The binder covered a mostly helical surface of a HEPN domain-containing protein from Marinomonas, where aromatic and aliphatic side chains lay among polar and charged ones. All structures and binding effects described here were predicted by computation, and none was measured.

Target sequence: MSSLNPASITNQRLDSARRLINEIKLSDGDWFTKGHEPTVTFLLQSAFNGLLQEVKIAYGLKSDVTLDQLILDASKNGLSVPVLKELELLNADDNSWFRQLQLSFNAYFECRPNPVSTSTHDAQMIGTSGNDLGGSVKSYLDALVELVLRFREESSEY

Starting design, a 63-residue minibinder that met the target with two helices: MSVEEYSLVVGLALIEEAIAEIEAKEKPSPEDLKYYGKLVALRRWVKAGIEEERREERARRRR

Folding the sequences together gives this model.
Amino acid sequence: MSSLNPASITNQRLDSARRLINEIKLSDGDWFTKGHEPTVTFLLQSAFNGLLQEVKIAYGLKSDVTLDQLILDASKNGLSVPVLKELELLNADDNSWFRQLQLSFNAYFECRPNPVSTSTHDAQMIGTSGNDLGGSVKSYLDALVELVLRFREESSEY
Amino acid sequence: MSVEEYSLVVGLALIEEAIAEIEAKEKPSPEDLKYYGKLVALRRWVKAGIEEERREERARRRR
């Protein structure tokens, strides 16, 4: 059983995502066939779950570690948890980086049996206006890192 | 060995952990099973990427 500090686990996942994003930017077209981008989105989702575990511990919450359950538990205990309020707003906004991250992961597996082998003209599938390779996932990483750092600063006033 | 390979291997280990967590459930939800299918597909994708990266690294070393 892993006894790692939840913050260390979150950091490892963010660092692994950052390293893969750097490889996407350095690669000349080979990153998608090796699964770099979908792996980054998974790592970011995993880091988000790590943040939720940190929140649970910091506020002594008892529920399952999901956004909805932690929000409910905080409300039942009369706790004001700024990061959960922010995540609730992000989750409600279809245009937020948080919603876009969730949609990106799912898009790799929607009704396309092999997106790597059939994406010979994939500019429209990758996203907006021909962004640099890994641009969208970089913005998700930056937003998540910023959120994690703010949470840790808020919760470490002791 | 390479940064690309190492990062994919880290990702693979986490994917395997997530898969094992769902497989350990006595009564996985329909959402669990849908997510499980995506994880299995991702695992296969990443394993192929790791193998390709290892082949490229071996080719670079044998020059």

The first candidate had valine in place of Trp45, on the binder's second helix. The tryptophan had hydrogen-bonded to the backbone of target Phe32 and Thr33 and lain against target Phe32, Gly35, Pro38, Tyr108, Phe109 and Pro115. Predicted binding dropped, and the starting design remained the current lead. The variant could not be placed reliably, perhaps because valine was too short to reach this patch.

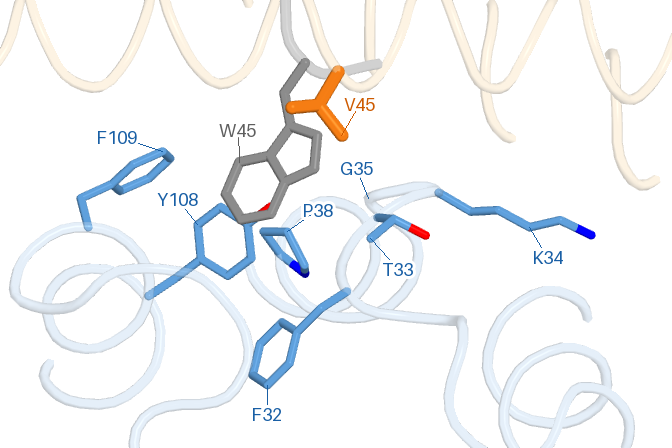
Valine (orange) in place of binder Trp45 (gray), with target residues including Phe32, Pro38 and Tyr108 in blue. In every panel, a dashed line is a polar contact in that particular model; the description keeps to bonds found in a majority of the models.

On the first helix, a candidate put tyrosine in place of Ser7, which had touched target Leu20. The modelled interaction gained strength over the current lead, and the substitution was kept. Tyrosine lay along target Arg19, Leu20 and Glu23 and hydrogen-bonded to that arginine. Its ring probably covered surface beyond the reach of serine, while its hydroxyl suited the polar surroundings.

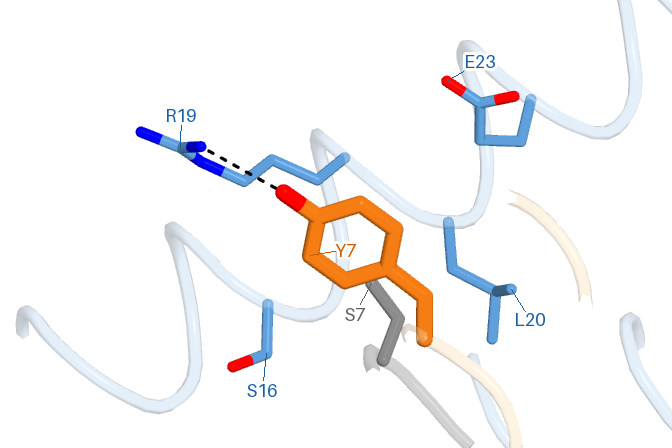
Tyrosine in place of binder Ser7, beside target Arg19, Leu20 and Glu23.

Next came histidine in place of Glu31, a second-helix residue with no lasting target contact. Binding was expected to be far weaker than the current lead's. No dependable complex emerged, and the contacts did not explain the loss.

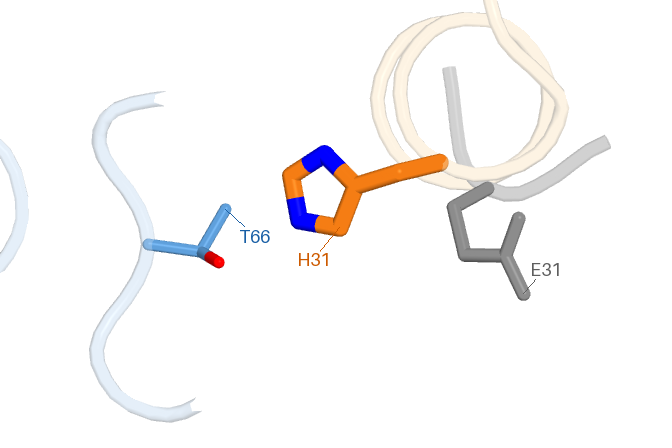
Histidine in place of binder Glu31, with target Thr66.

Another second-helix candidate combined histidine in place of Tyr35, asparagine in place of Lys38 and leucine in place of Gly49. The tyrosine and lysine had both rested on target Phe105, and the lysine had also touched target Phe109 and hydrogen-bonded to target Asn106. The glycine had grazed target Lys34. Once these substitutions were made, the predicted interaction was severely undermined. The binder's position became uncertain, possibly because shorter side chains covered the target's aromatics less well, though no single substitution could be blamed.

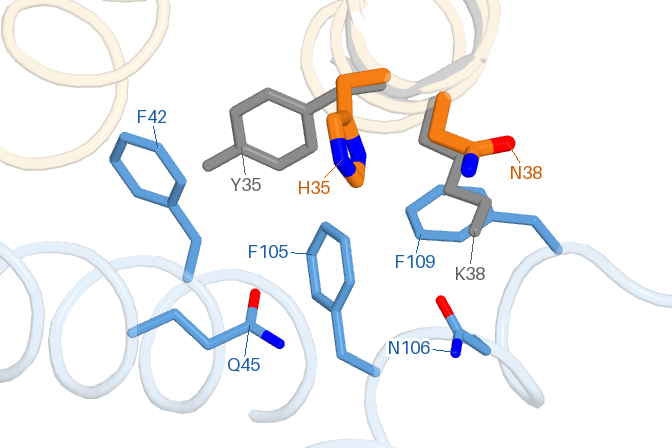
Histidine and asparagine in place of binder Tyr35 and Lys38, overlaid on the earlier pose near target Phe105, Asn106 and Phe109.

Isoleucine was then tried in place of Leu42, which had sat against target Pro38, Phe42 and Phe109. On this prediction, the substitution made binding much weaker. No convincing arrangement was found. Isoleucine branches closer to the backbone than leucine and may have fitted poorly among the neighbours it had in this design.

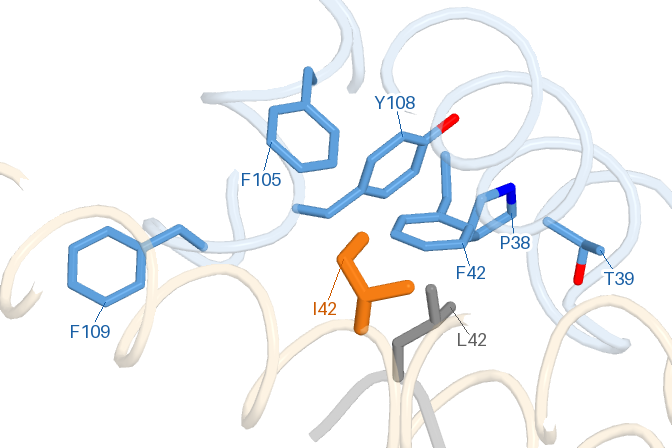
Isoleucine in place of binder Leu42, with target Pro38, Phe42 and Phe109.

The next candidate carried phenylalanine in place of Tyr7, aspartate in place of Glu21, glutamine in place of Gly49 and arginine in place of Glu53. The tyrosine had hydrogen-bonded to target Arg19, while binder Glu21 had no regular partner. The glycine had brushed target Lys34, with which binder Glu53 had formed a salt bridge. Computed binding dropped steeply. The complex was poorly defined, and removal of the hydroxyl or reversal of the charge facing the lysine could each have contributed.

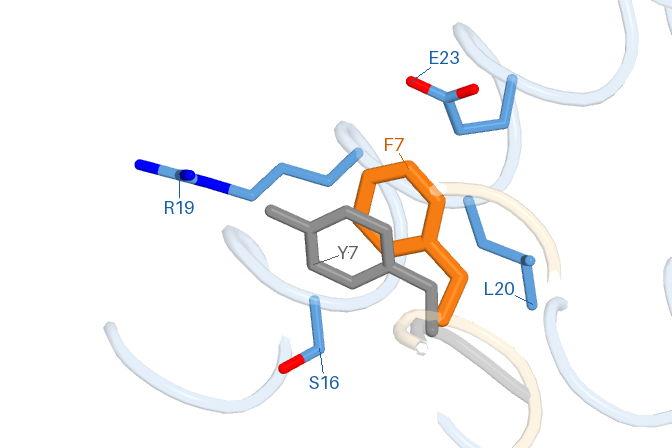
Phenylalanine in place of binder Tyr7, overlaid on the earlier pose near target Arg19, Leu20 and Glu23.

Arginine in place of Tyr7 came with isoleucine in place of Leu14 and alanine in place of Val46. The tyrosine had covered target Arg19, Leu20 and Glu23, the leucine had met target Leu43, and the valine had skimmed target Lys34, Gly35 and Thr39. The modelled interaction lost much of its strength against the current lead. Without a trustworthy structure, repulsion between the new arginine and target Arg19 was only one possible cause.

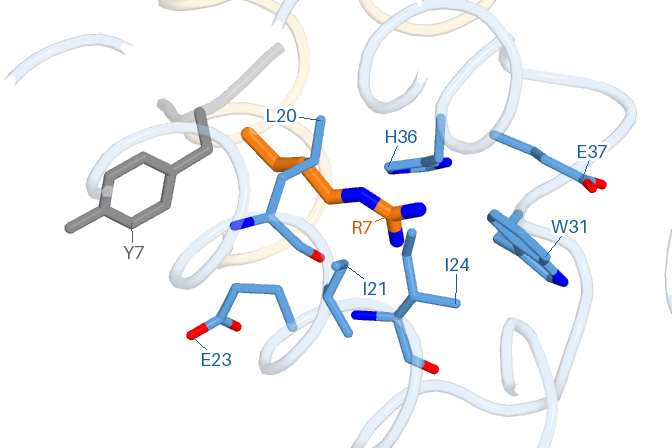
Arginine in place of binder Tyr7, overlaid on the earlier pose near target Leu20, Glu23 and His36.

A candidate spanning both helices had leucine in place of Ile15, histidine in place of Glu31, arginine in place of binder Lys34 and isoleucine in place of Leu42. Binder Ile15 and Leu42 had shared target Phe42, the leucine also meeting target Pro38 and Phe109, while the other two had no stable contacts. With these substitutions made, the predicted interaction was strengthened, and all four were carried forward.

Binder Leu15 stayed on target Phe42, the histidine reached target Thr66, and the arginine just brushed target Phe109. Binder Ile42 nestled among target Pro38, Phe42, Phe105 and Tyr108. Elsewhere, binder Tyr35 gained a hydrogen bond to target Asn49, and binder Trp45 lost its bond to target Thr33. The histidine and isoleucine had each fared badly alone, so their effect evidently depended on context, perhaps through joint repacking around target Phe42.

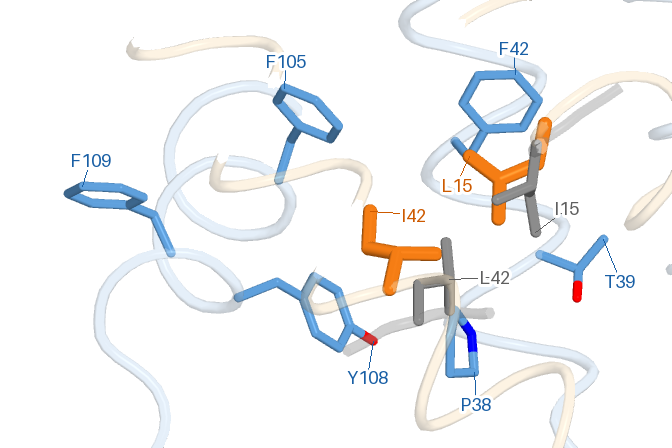
Isoleucine and leucine in place of binder Leu42 and Ile15, with target Pro38, Phe42, Phe105 and Tyr108.

Tryptophan followed in place of Tyr35, which had hydrogen-bonded to target Asn49 and leaned on target Phe105. Expected binding was far weaker than the current lead's. Tryptophan touched target Gln45 and Phe105 but lacked the hydrogen bond, and binder Leu39 and Leu8 lost contact with target Phe105 and Leu20, respectively. The larger ring probably disturbed the fit as well as giving up a polar anchor.

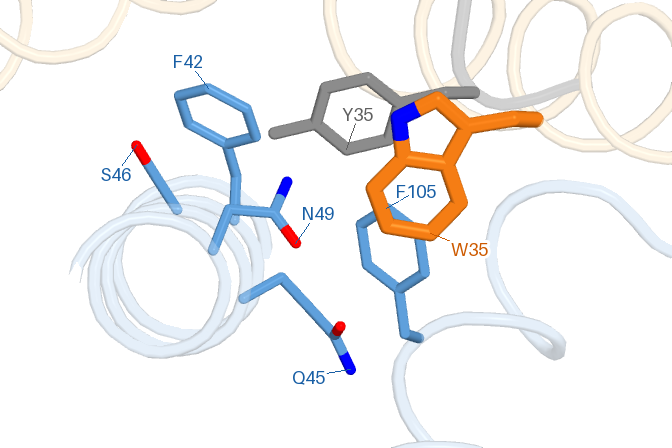
Tryptophan in place of binder Tyr35, with target Gln45, Asn49 and Phe105.

Lysine in place of Leu8 was combined with leucine in place of Glu21 and serine in place of Val46. Binder Leu8 had contacted target Leu20, Gly35 and His36, the valine target Thr39, and the glutamate nothing consistently. By this prediction, the set made binding much weaker. The binder found no settled position, plausibly in part because two nonpolar contact residues had become polar.

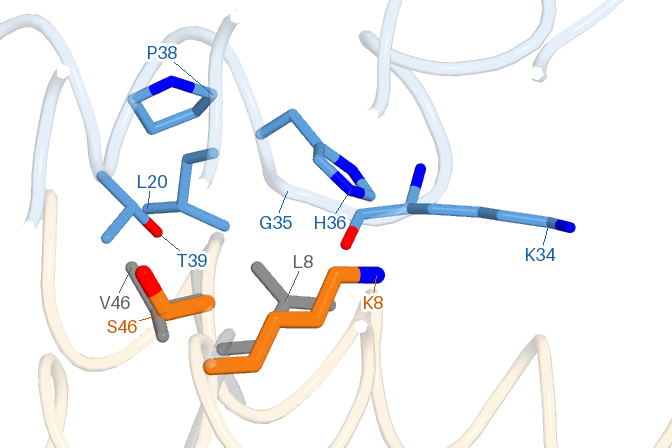
Lysine and serine in place of binder Leu8 and Val46, overlaid on the earlier pose near target Leu20, His36 and Thr39.

Another candidate had glutamine in place of Glu4, valine in place of Tyr7 and lysine in place of Leu39. The glutamate had paired with target Lys34, the tyrosine had spanned target Arg19, Leu20 and Glu23, and the leucine had lain against target Phe42 and Phe105. Predicted binding fell sharply. No reliable complex formed, and a charge pressed against two aromatic rings was one plausible cause, as was the loss of the tyrosine.

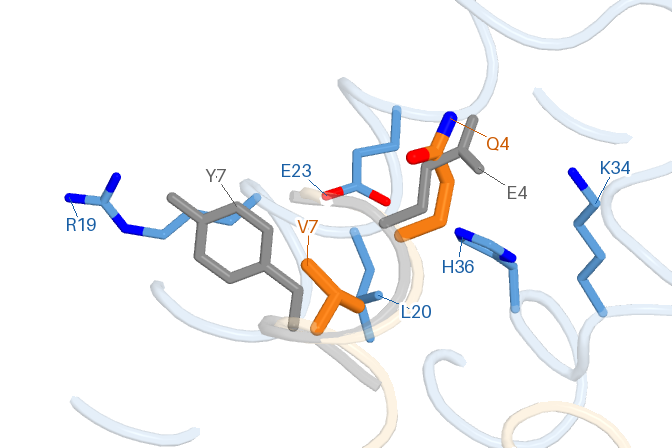
Valine and glutamine in place of binder Tyr7 and Glu4, overlaid on the earlier pose near target Arg19, Glu23 and Lys34.

Isoleucine was tried alone in place of Glu21, on the first helix and without a persistent target partner. The computed interaction lost a great deal of strength against the current lead. The binder's placement was unresolved, and the contacts offered no reason.

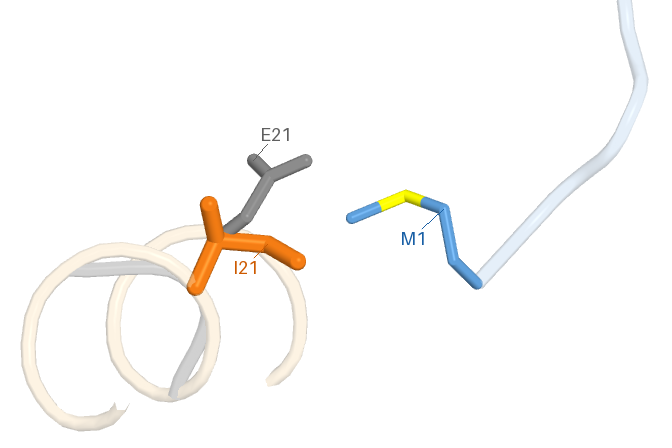
Isoleucine in place of binder Glu21, overlaid on the earlier pose with target Met1.

Then came leucine in place of Trp45, which by now rested on just target Pro38 and Tyr108. Binding was expected to be stronger than the current lead's, and leucine was retained. It kept both contacts, although binder Lys38 lost its hydrogen bond to target Asn106. Leucine may have offered enough reach without unused bulk, whereas valine, tried in an earlier background, may have fallen short.

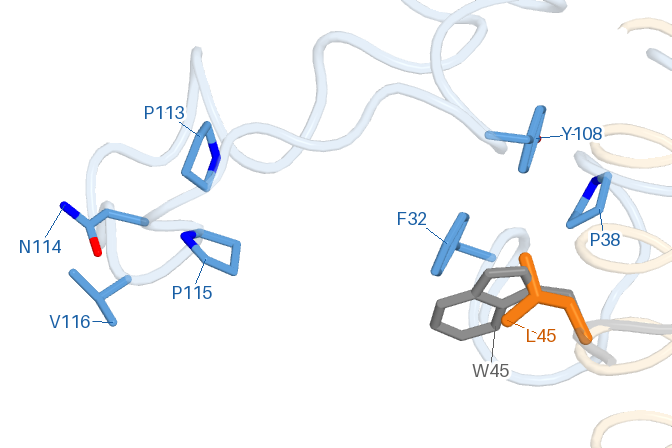
Leucine in place of binder Trp45, with target Pro38, Tyr108 and Pro115.

The following candidate had phenylalanine in place of Glu4, tryptophan in place of Gly11, phenylalanine in place of Tyr35 and threonine in place of Val46. The glutamate and tyrosine had hydrogen-bonded to target Ser27 and Asn49, respectively. The glycine had lightly touched target Thr39 and Phe42, and the valine had rested on that threonine. Once these were made, the modelled interaction was badly undermined. No clear binding mode remained, perhaps because two hydrogen bonds were removed or because tryptophan lacked room where glycine had been.

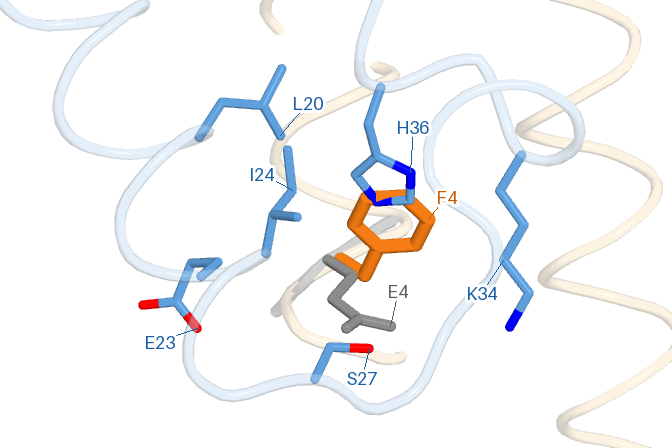
Phenylalanine in place of binder Glu4, overlaid on the earlier pose near target Glu23, Ser27 and His36.

Methionine in place of Glu4 came with isoleucine in place of Leu8 and leucine in place of Val46. The glutamate had bonded to target Ser27, binder Leu8 had met target Leu20, Gly35 and His36, and the valine target Thr39. On this prediction, the three made binding far weaker. The structure was too uncertain to apportion the loss.

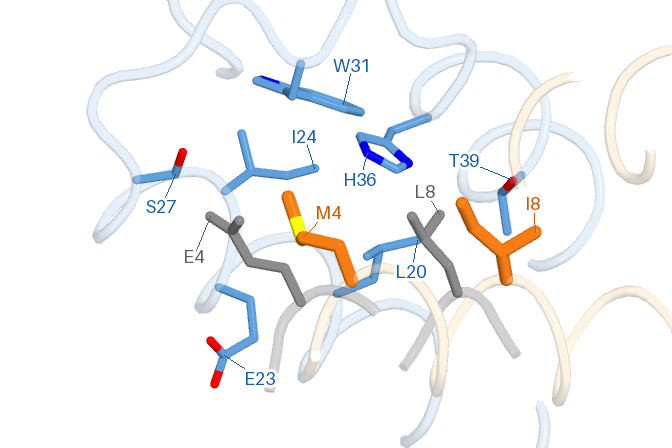
Methionine and isoleucine in place of binder Glu4 and Leu8, with target Leu20, Ser27 and His36.

A separate candidate isolated leucine in place of Val46, the neighbour of target Thr39. Modelled binding dropped heavily. Leucine still touched the threonine, and binder Lys38 even regained its hydrogen bond to target Asn106. The contacts thus left the loss unexplained, though the longer side chain may have crowded a tight spot.

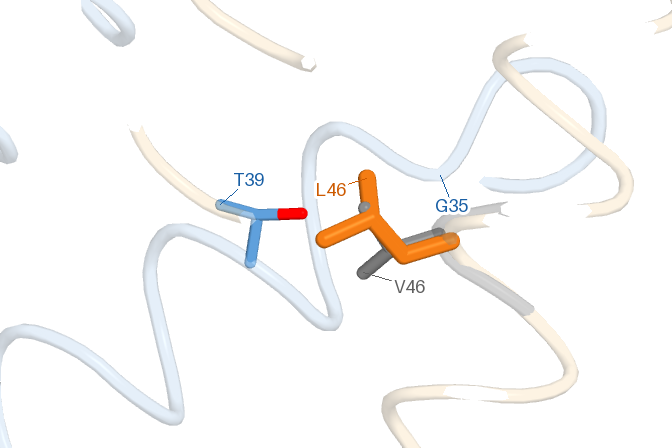
Leucine in place of binder Val46, with target Gly35 and Thr39.

Next were tyrosine in place of Glu17, leucine in place of Ala18, glutamine in place of Lys38 and serine in place of Glu56. In that order, the old residues had grazed target Arg13, touched target Phe42, lain along target Phe105 and Asn106, and formed a salt bridge with target Lys34. The predicted interaction lost considerable strength against the current lead. The binder could not be positioned with confidence, and crowding at target Phe42 or the missing charge pair may have played a part.

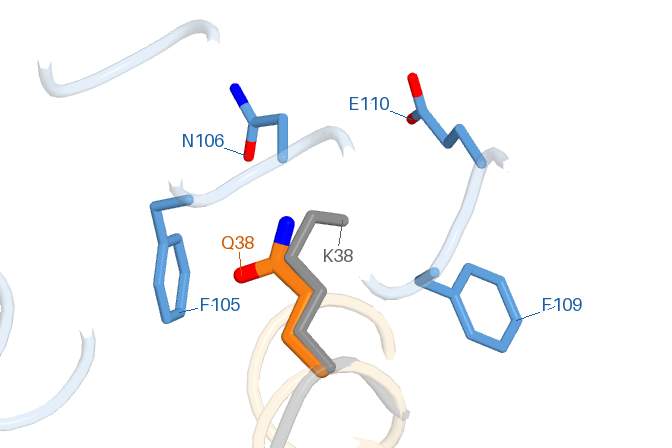
Glutamine in place of binder Lys38, overlaid on the earlier pose near target Phe105, Asn106 and Phe109.

Aspartate in place of Ala18 was joined by valine in place of Ala41 and threonine in place of Val46. The old residues had touched target Phe42, Tyr108 and Thr39, respectively. Expected binding was stronger than the current lead's, and all three were kept. Those contacts persisted, while the aspartate added a salt bridge to target Arg13 and a hydrogen bond to target Ser46. The threonine, close to valine in shape, hydrogen-bonded to target Thr39, and binder Leu14 gained contact with target Leu43. Compact polar groups probably found partners without upsetting the packing, but individual contributions were not separated.

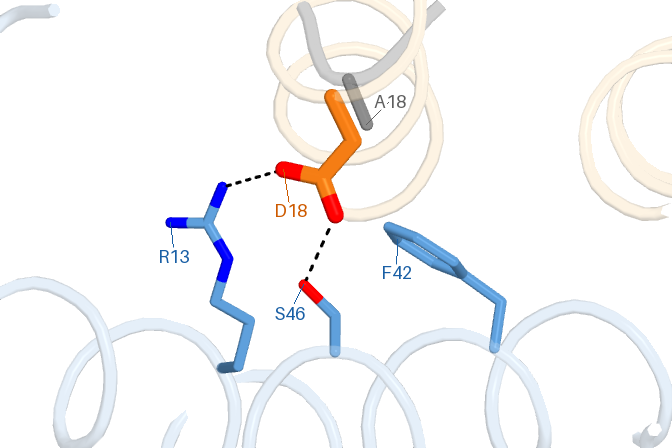
Aspartate in place of binder Ala18, with target Arg13, Phe42 and Ser46.

Arginine was tried in place of Leu45, which had contacted target Pro38 and Tyr108. With this substitution, the predicted interaction was roughly preserved, and the current lead stood. Arginine kept only the proline contact, and binder Glu4 came near the like-charged target Glu23. The arginine's aliphatic stem may have stood in for leucine, suggesting that reach mattered more here than an entirely nonpolar side chain.

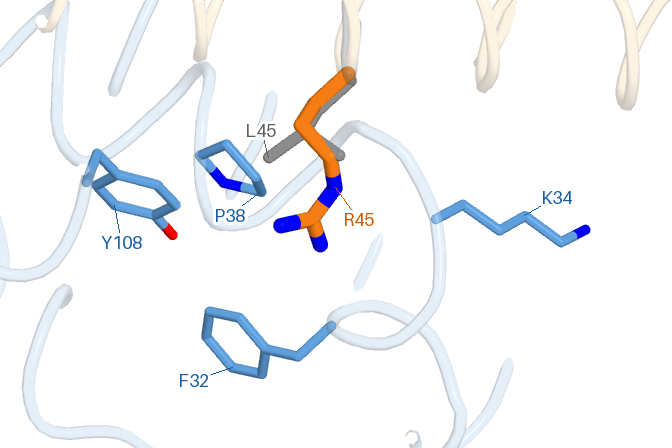
Arginine in place of binder Leu45, with target Pro38 and Tyr108.

The best design overall differed from the start by Tyr7, Leu15, Asp18, His31, Arg34, Val41, Ile42, Leu45 and Thr46. It was predicted to bind far better, with a confidently modelled interface.

Its sequence: MSVEEYYLVVGLALLEEDIAEIEAKEKPSPHDLRYYGKLVVIRRLTKAGIEEERREERARRRR

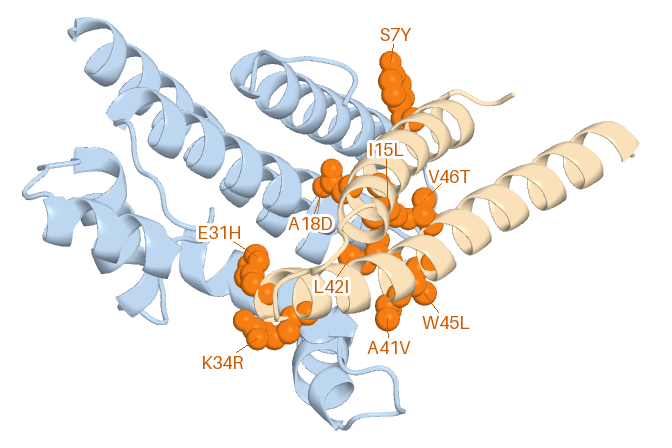
The whole final complex, with the target pale blue, the binder pale orange and side chains that differ from the start as orange spheres.

The predictions favored a nonpolar core of binder Leu15, Leu39, Val41, Ile42 and Leu45 over target Pro38, Phe42, Phe105 and Tyr108, flanked by the long side chain of binder Lys38. Binder position 45 appeared to need reach to the proline, while isoleucine at 42 and histidine at 31 were favored only as part of a combined change. A second patch, around target Leu20, suited tyrosine at binder position 7, beside leucine at 8.

Around the core, the predictions favored matched polar groups: binder Asp18 with target Arg13 and Ser46, binder Tyr35 with target Asn49, and binder Thr46 with target Thr39. In the binder, they disfavored tryptophan at 35, leucine at 46, valine at 45 and, for no evident reason, isoleucine at 21. Lysine at 8 or 39, bulk at 11 and removal of Tyr7 also looked best avoided, although those were tried only alongside other substitutions.